Scientist: The target is a DUF541 domain-containing protein from Vibrio: MMGRKYKIKYLINTFLILLLSAISFSSMSGSLEIDVTKINPSELDSIRPKIIIQNGEVRLSKVGFSTEKLVLDKPLEHSEARKKLYENVKSMLEKNKNILADIEEGKIPFPNESTKSSVTEALQFNDDFLESASDTLGSDVIDSNKLYFSTSYKGENVVISEVKDWTALEKRSISQVMSDPDNIVNTRLNRPGAVKRASVENGREIIRDLKKGGGEIKKVTAFMISDVLETNYRRMGFSTPNCF

The starting binder is a nanobody: AVQLQASGGGFVQPGGSLRLSCAASGFKSNFYVVGWFRQAPGKEREFVSAINRFDGSTYYADSVKGRFTISRDNSKNTVYLQMNSLRAEDTATYYCAATFGPEFGVPVQGEYRYWGQGTQVTVSS

Backbone model:
Amino acid sequence: MMGRKYKIKYLINTFLILLLSAISFSSMSGSLEIDVTKINPSELDSIRPKIIIQNGEVRLSKVGFSTEKLVLDKPLEHSEARKKLYENVKSMLEKNKNILADIEEGKIPFPNESTKSSVTEALQFNDDFLESASDTLGSDVIDSNKLYFSTSYKGENVVISEVKDWTALEKRSISQVMSDPDNIVNTRLNRPGAVKRASVENGREIIRDLKKGGGEIKKVTAFMISDVLETNYRRMGFSTPNCF
Amino acid sequence: AVQLQASGGGFVQPGGSLRLSCAASGFKSNFYVVGWFRQAPGKEREFVSAINRFDGSTYYADSVKGRFTISRDNSKNTVYLQMNSLRAEDTATYYCAATFGPEFGVPVQGEYRYWGQGTQVTVSS
Repeated sequence: MMGRKYKIKYLINTFLILLLSAISFSSMSGSLEIDVTKINPSELDSIRPKIIIQNGEVRLSKVGFSTEKLVLDKPLEHSEARKKLYENVKSMLEKNKNILADIEEGKIPFPNESTKSSVTEALQFNDDFLESASDTLGSDVIDSNKLYFSTSYKGENVVISEVKDWTALEKRSISQVMSDPDNIVNTRLNRPGAVKRASVENGREIIRDLKKGGGEIKKVTAFMISDVLETNYRRMGFSTPNCF
Repeated sequence: AVQLQASGGGFVQPGGSLRLSCAASGFKSNFYVVGWFRQAPGKEREFVSAINRFDGSTYYADSVKGRFTISRDNSKNTVYLQMNSLRAEDTATYYCAATFGPEFGVPVQGEYRYWGQGTQVTVSS
């Protein structure tokens, strides 16, 4: 159950997926989870556990990440952090629309149609997530159970996760993962300047935040919208939920 | 900008049928839920049915199970509510609503961010 085992489109179309999955196990399409009660906080201190000393390459990668947390507990006009995140989301949304237009106009070369479709679909989900986040951040919504975790590399936002706490279910949900649209393209086309595994660092910070809080949250869930995101989440220890 | 347009309301006799449509625009993907709500005069708005556009899961209020069917047409970004065996108590203004990416279950009314204009359904002899 590895590699490209979760095609989100494939899960929508069904009957065949049910036949291919382990019959006695959960059919909760599109969702992964991790039990945080068993995670040692020290295991979250590094995006990469091994040290590679080679002309400084590894040190530069580790030093470059930072993650900021926003709790949606204040109005836009009373939170500089909310204003900053709102402006960043709007900037990413504009870039995302421009890249989608460039793809439609044939301005971006792709090695094949499969890669073009993968990038286009990722950018379409990203557009919807950025639009949703822009609408929420720019509105009057206040919800102390809604959080945003923004991971930057060398001062530039690369990944933003929308997170919801469900206290009655003892669960934290990573409901939407947004990315810098340039990085979506660069990563999938394997271009220079791609910032790899930013979603892993982001996810580790989301879990680390729970371990600091001492609350009753026992589980983190994430909804899978791409093979890349699924691969990164499984590297963090996320797995398909069981029905039992 | 996300916009929703509900249509297909009208007058029908008890036991009759109607099909409501909710046309969506502004979504770039199928990662959203569409819900139907209704409000009779002097009553609170109540949940009727929902469909998750991503995985096709459907949900129904107990009062409409077995009579109403929600479905989707991905080629038109349209959700349908087929209403059969209509009763006088089904008389209401029907609203479609949508929200991005619920991870499980059905969103409660306050979680739907986008709302269409209502369409009137009247069931009377």

Where do they meet?

Colleague: Numbering each chain sequentially, without an antibody scheme, the binder's CDR1 lies against the target's helical Q124, F125, D127, D128 and F129, and loop residues F223 and I225. CDR2 shares the aromatic patch, while CDR3 reaches target S132, D135 and nearby strands. Every structure and binding effect here is computed, not measured.

Scientist: The first step is F100→S in the binder's CDR3, where phenylalanine rests on target D128 and S132. Would it bind better or worse?

Colleague: Worse than the start, by prediction. No reliable pose emerges, but serine may be too small and polar to replace the ring.

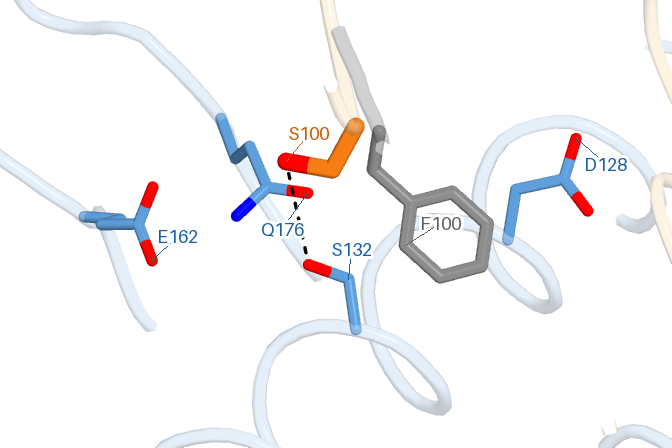
Binder F100→S, old side chain gray and new orange, with target D128, S132 and Q176 in blue. Throughout, dashed lines are the polar contacts of just the one model drawn; a bond that most other predictions lack is treated as absent in the text.

Scientist: Is S29→G with F100→R deleterious? Binder S29 touches target F125 and hydrogen-bonds to D128 through both backbone and side chain.

Colleague: Yes, predicted binding is far worse. With no dependable pose and two mutations together, neither can be singled out.

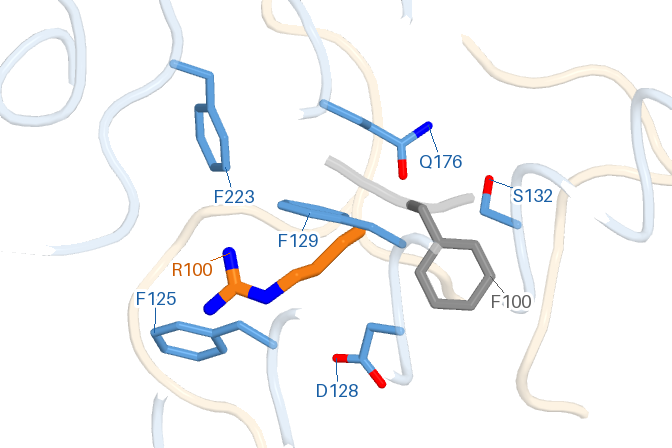
Binder F100→R near target D128, F129 and S132.

Scientist: Binder F27, in CDR1, only grazes target D128. Is F27→Y an improvement?

Colleague: No, a large predicted setback. The added hydroxyl might disturb the loop, but the pose is too uncertain to tell.

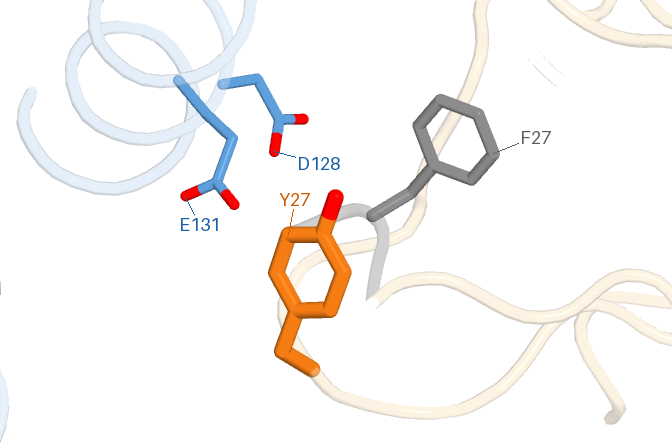
Binder F27→Y, overlaid on the earlier pose, with target D128 and E131.

Scientist: Summarise S29→H with R113→V, replacing that same serine and a CDR3 arginine lying against target D135.

Colleague: Greatly reduced binding is predicted, without a trustworthy pose. Either mutation could be responsible. The start remains the working design.

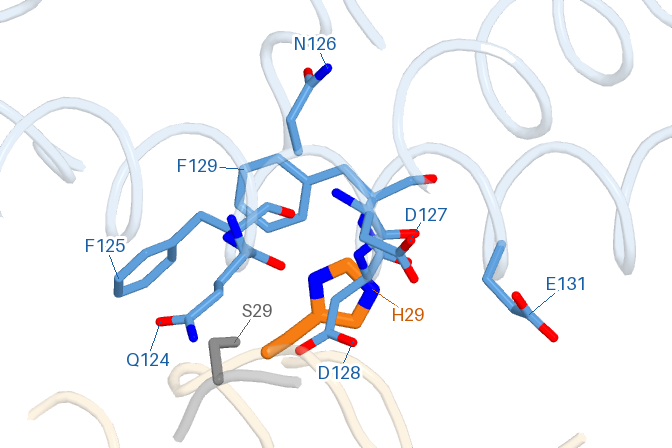
Binder S29→H, overlaid on the earlier pose, with target F125 and D128.

Scientist: Neither T99 nor G105 in CDR3 touches the target consistently. Would T99→E with G105→P bind better or worse?

Colleague: Better, in the prediction, so both enter the working design. The binder repositions, with P105 against target F25 and W166, while E99 makes no lasting contact. Binder Y59 now meets target S24, and binder R113 hydrogen-bonds to target S132. Proline plausibly suits those aromatic rings, but this step cannot apportion credit.

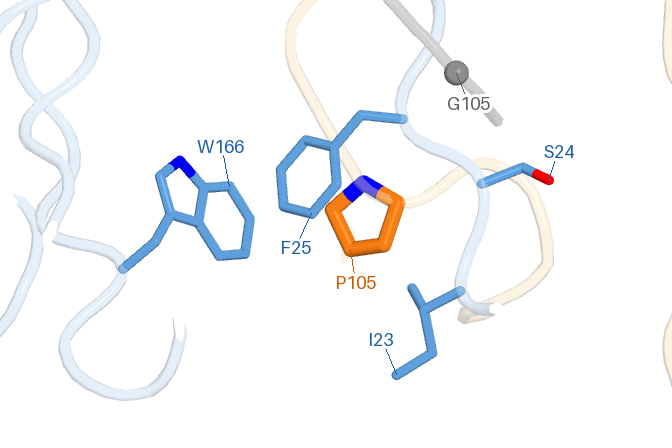
Binder G105→P near target F25 and W166, with the old binder overlaid on the new pose.

Scientist: Binder K28 touches target Q124 and D127, its backbone bonding to D128, while binder P102 contacts target M28 and F223. Is K28→R with P102→T deleterious?

Colleague: No, it is predicted neutral, and is not kept. In an altered pose, R28 reaches target L100 and salt-bridges D127, but sits near the positive K97. Binder T102 only brushes target F223, so gains and losses may cancel.

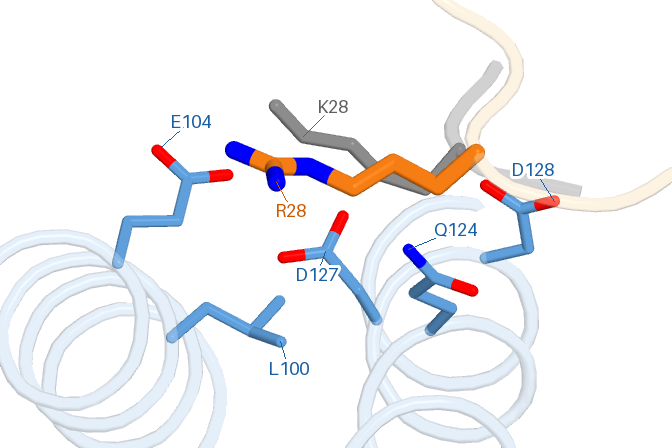
Binder K28→R with target L100, Q124 and D127.

Scientist: Binder F104 leans on target W166 and shares a backbone hydrogen bond with target S26. Does F104→E improve on the working design?

Colleague: No, predicted binding falls. The binder moves, and glutamate meets target R4 and K5 instead. A charged side chain is probably a poor substitute against tryptophan.

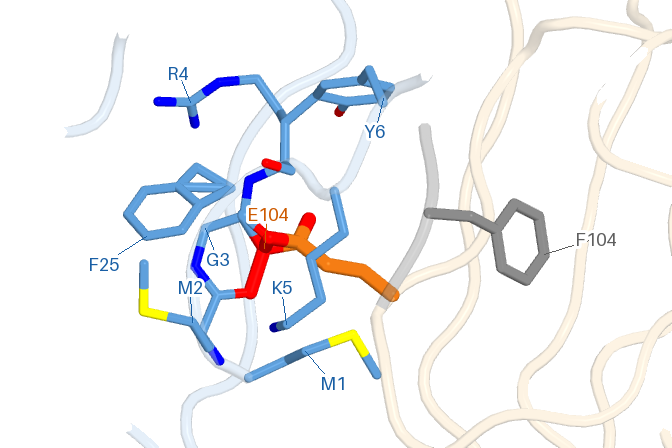
Binder F104→E near target R4 and K5, with the old binder overlaid on the new pose.

Scientist: Summarise F54→V in CDR2, where the ring contacts target M28, F125 and F223.

Colleague: Essentially unaltered binding is expected, so F54 stays. Valine retains only target F223, suggesting the ring's other contacts add little.

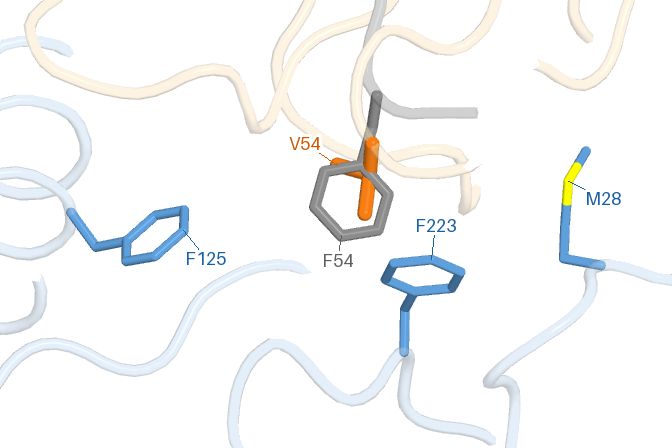
Binder F54→V with target M28, F125 and F223.

Scientist: Back to binder S29, beside target F125 and D128. Would S29→N bind better or worse?

Colleague: Worse, as modelled. Asparagine keeps serine's contacts, but the binder settles differently. Among other changes, its K28 gains a salt bridge to target D127, while its F54 and E103 lose target F125 and S173 respectively. These exchanges offer no clear explanation.

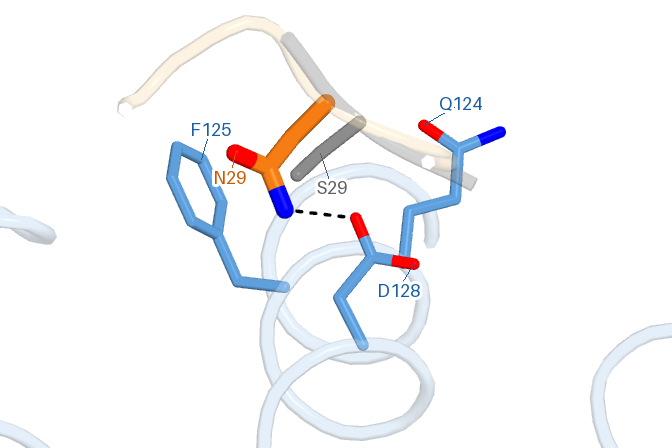
Binder S29→N with target Q124, F125 and D128.

Scientist: Is K28→T deleterious, given that this lysine lies along target Q124 and D127?

Colleague: Yes, it is predicted to be. Threonine keeps those contacts and adds hydrogen bonds to target D127 and D128, so contacts alone don't explain it. Perhaps this acidic patch prefers a long, positive side chain.

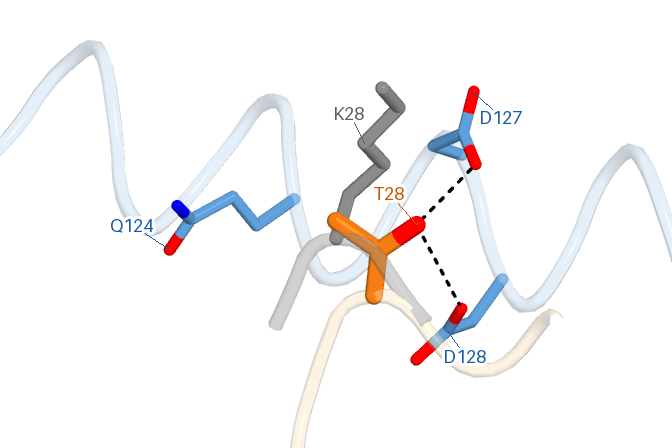
Binder K28→T with target Q124, D127 and D128.

Scientist: Binder R113 hydrogen-bonds to target S132 and T136, close to the positive K146. Is R113→K an improvement?

Colleague: Yes, a predicted improvement, and it joins the working design. Lysine nestles against target S132 and still bonds to T136, with K146 still nearby. Its smaller tip may fit more easily, though the contacts leave that open.

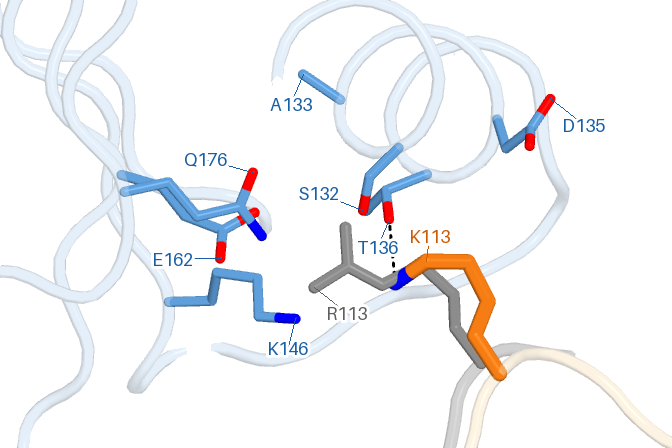
Binder R113→K with target S132, T136 and K146.

Scientist: Summarise P105→R, replacing the binder's proline against target F25 and W166.

Colleague: Computed binding is about unchanged, and proline stays. Arginine touches target W166 but not F25, and binder F104 loses its hold on that tryptophan. Proline itself thus seems dispensable.

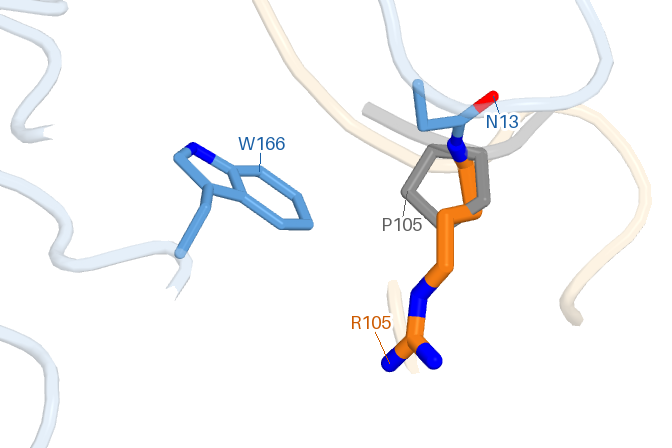
Binder P105→R near target N13 and W166, with the old binder overlaid on the new pose.

Scientist: Binder Y114 lies against target D135 and hydrogen-bonds to it. Would Y114→R bind better or worse?

Colleague: Far worse, by prediction. Arginine forms a salt bridge with target D135, but the binder shifts and its E103 loses the bridge to target K171. Tyrosine's ring may help seat CDR3 in a way that charge cannot.

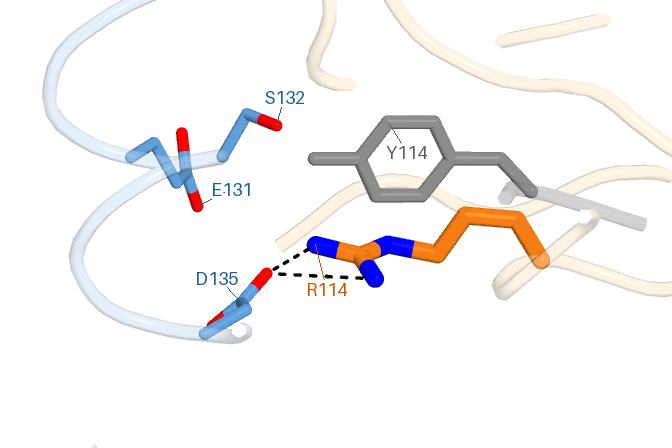
Binder Y114→R with target E131, S132 and D135.

Scientist: Is S29→Q deleterious, again replacing the binder serine bonded to target D128?

Colleague: No, it is modelled as neutral, and serine stays. Glutamine keeps target F125 and the backbone bond to D128, while its side chain bonds to Q124 instead, possibly an even trade.

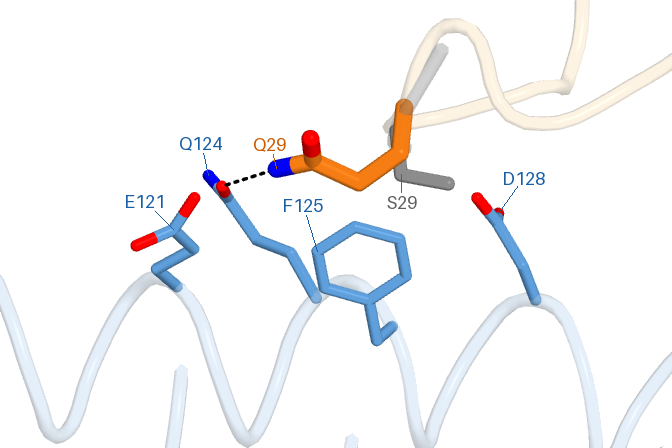
Binder S29→Q with target Q124, F125 and D128.

Scientist: Binder F100 still rests on target D128 and S132. Is F100→I an improvement?

Colleague: Yes, predicted binding improves, and the mutation is kept. Isoleucine holds both contacts and adds target F129 and Q176, while binder F27 settles against target D128. A branched hydrophobic side chain seems to fit better than a flat ring or a small serine.

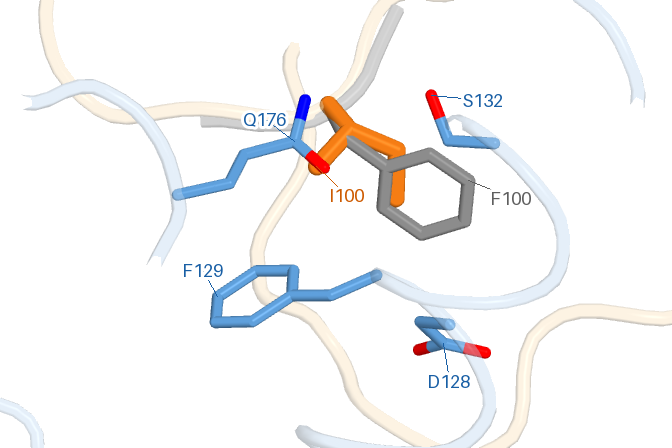
Binder F100→I with target D128, F129, S132 and Q176.

Scientist: Which design ranks best overall?

Colleague: The one carrying T99→E, F100→I, G105→P and R113→K, with a confidently modelled interface and far better predicted binding than the start: AVQLQASGGGFVQPGGSLRLSCAASGFKSNFYVVGWFRQAPGKEREFVSAINRFDGSTYYADSVKGRFTISRDNSKNTVYLQMNSLRAEDTATYYCAAEIGPEFPVPVQGEYKYWGQGTQVTVSS

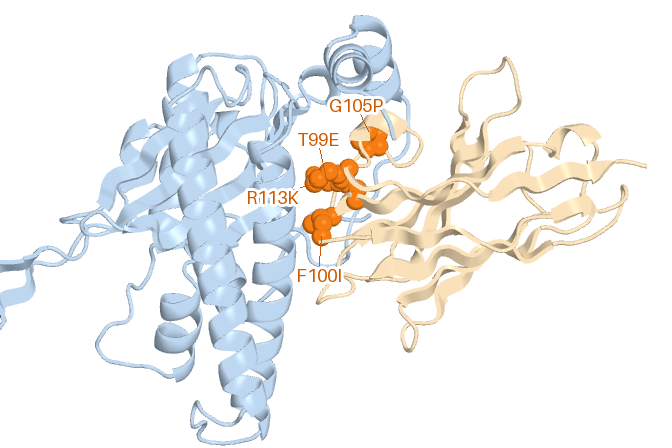
The final complex, target pale blue and binder pale orange, with side chains that differ from the start as orange spheres.

Scientist: What does this target want from a binder?

Colleague: In CDR1, the predictions favor a long, positive residue at 28 beside target D127, serine or glutamine at 29 beside target D128, and phenylalanine at 27. Binder F31 covers target F129, F223 and I225, though no step tests it. In CDR2, position 54 tolerates valine.

In CDR3, they favor isoleucine at 100, lysine at 113 and tyrosine at 114 along the target helix, with phenylalanine at 104 and proline or arginine at 105 toward target W166. Binder E103 and E111, also untested, form salt bridges with target K171 and K164 respectively.

They disfavor binder Y27, T28, N29, S100, E104 and R114. In these models, a new hydrogen bond or salt bridge does not by itself make a better design.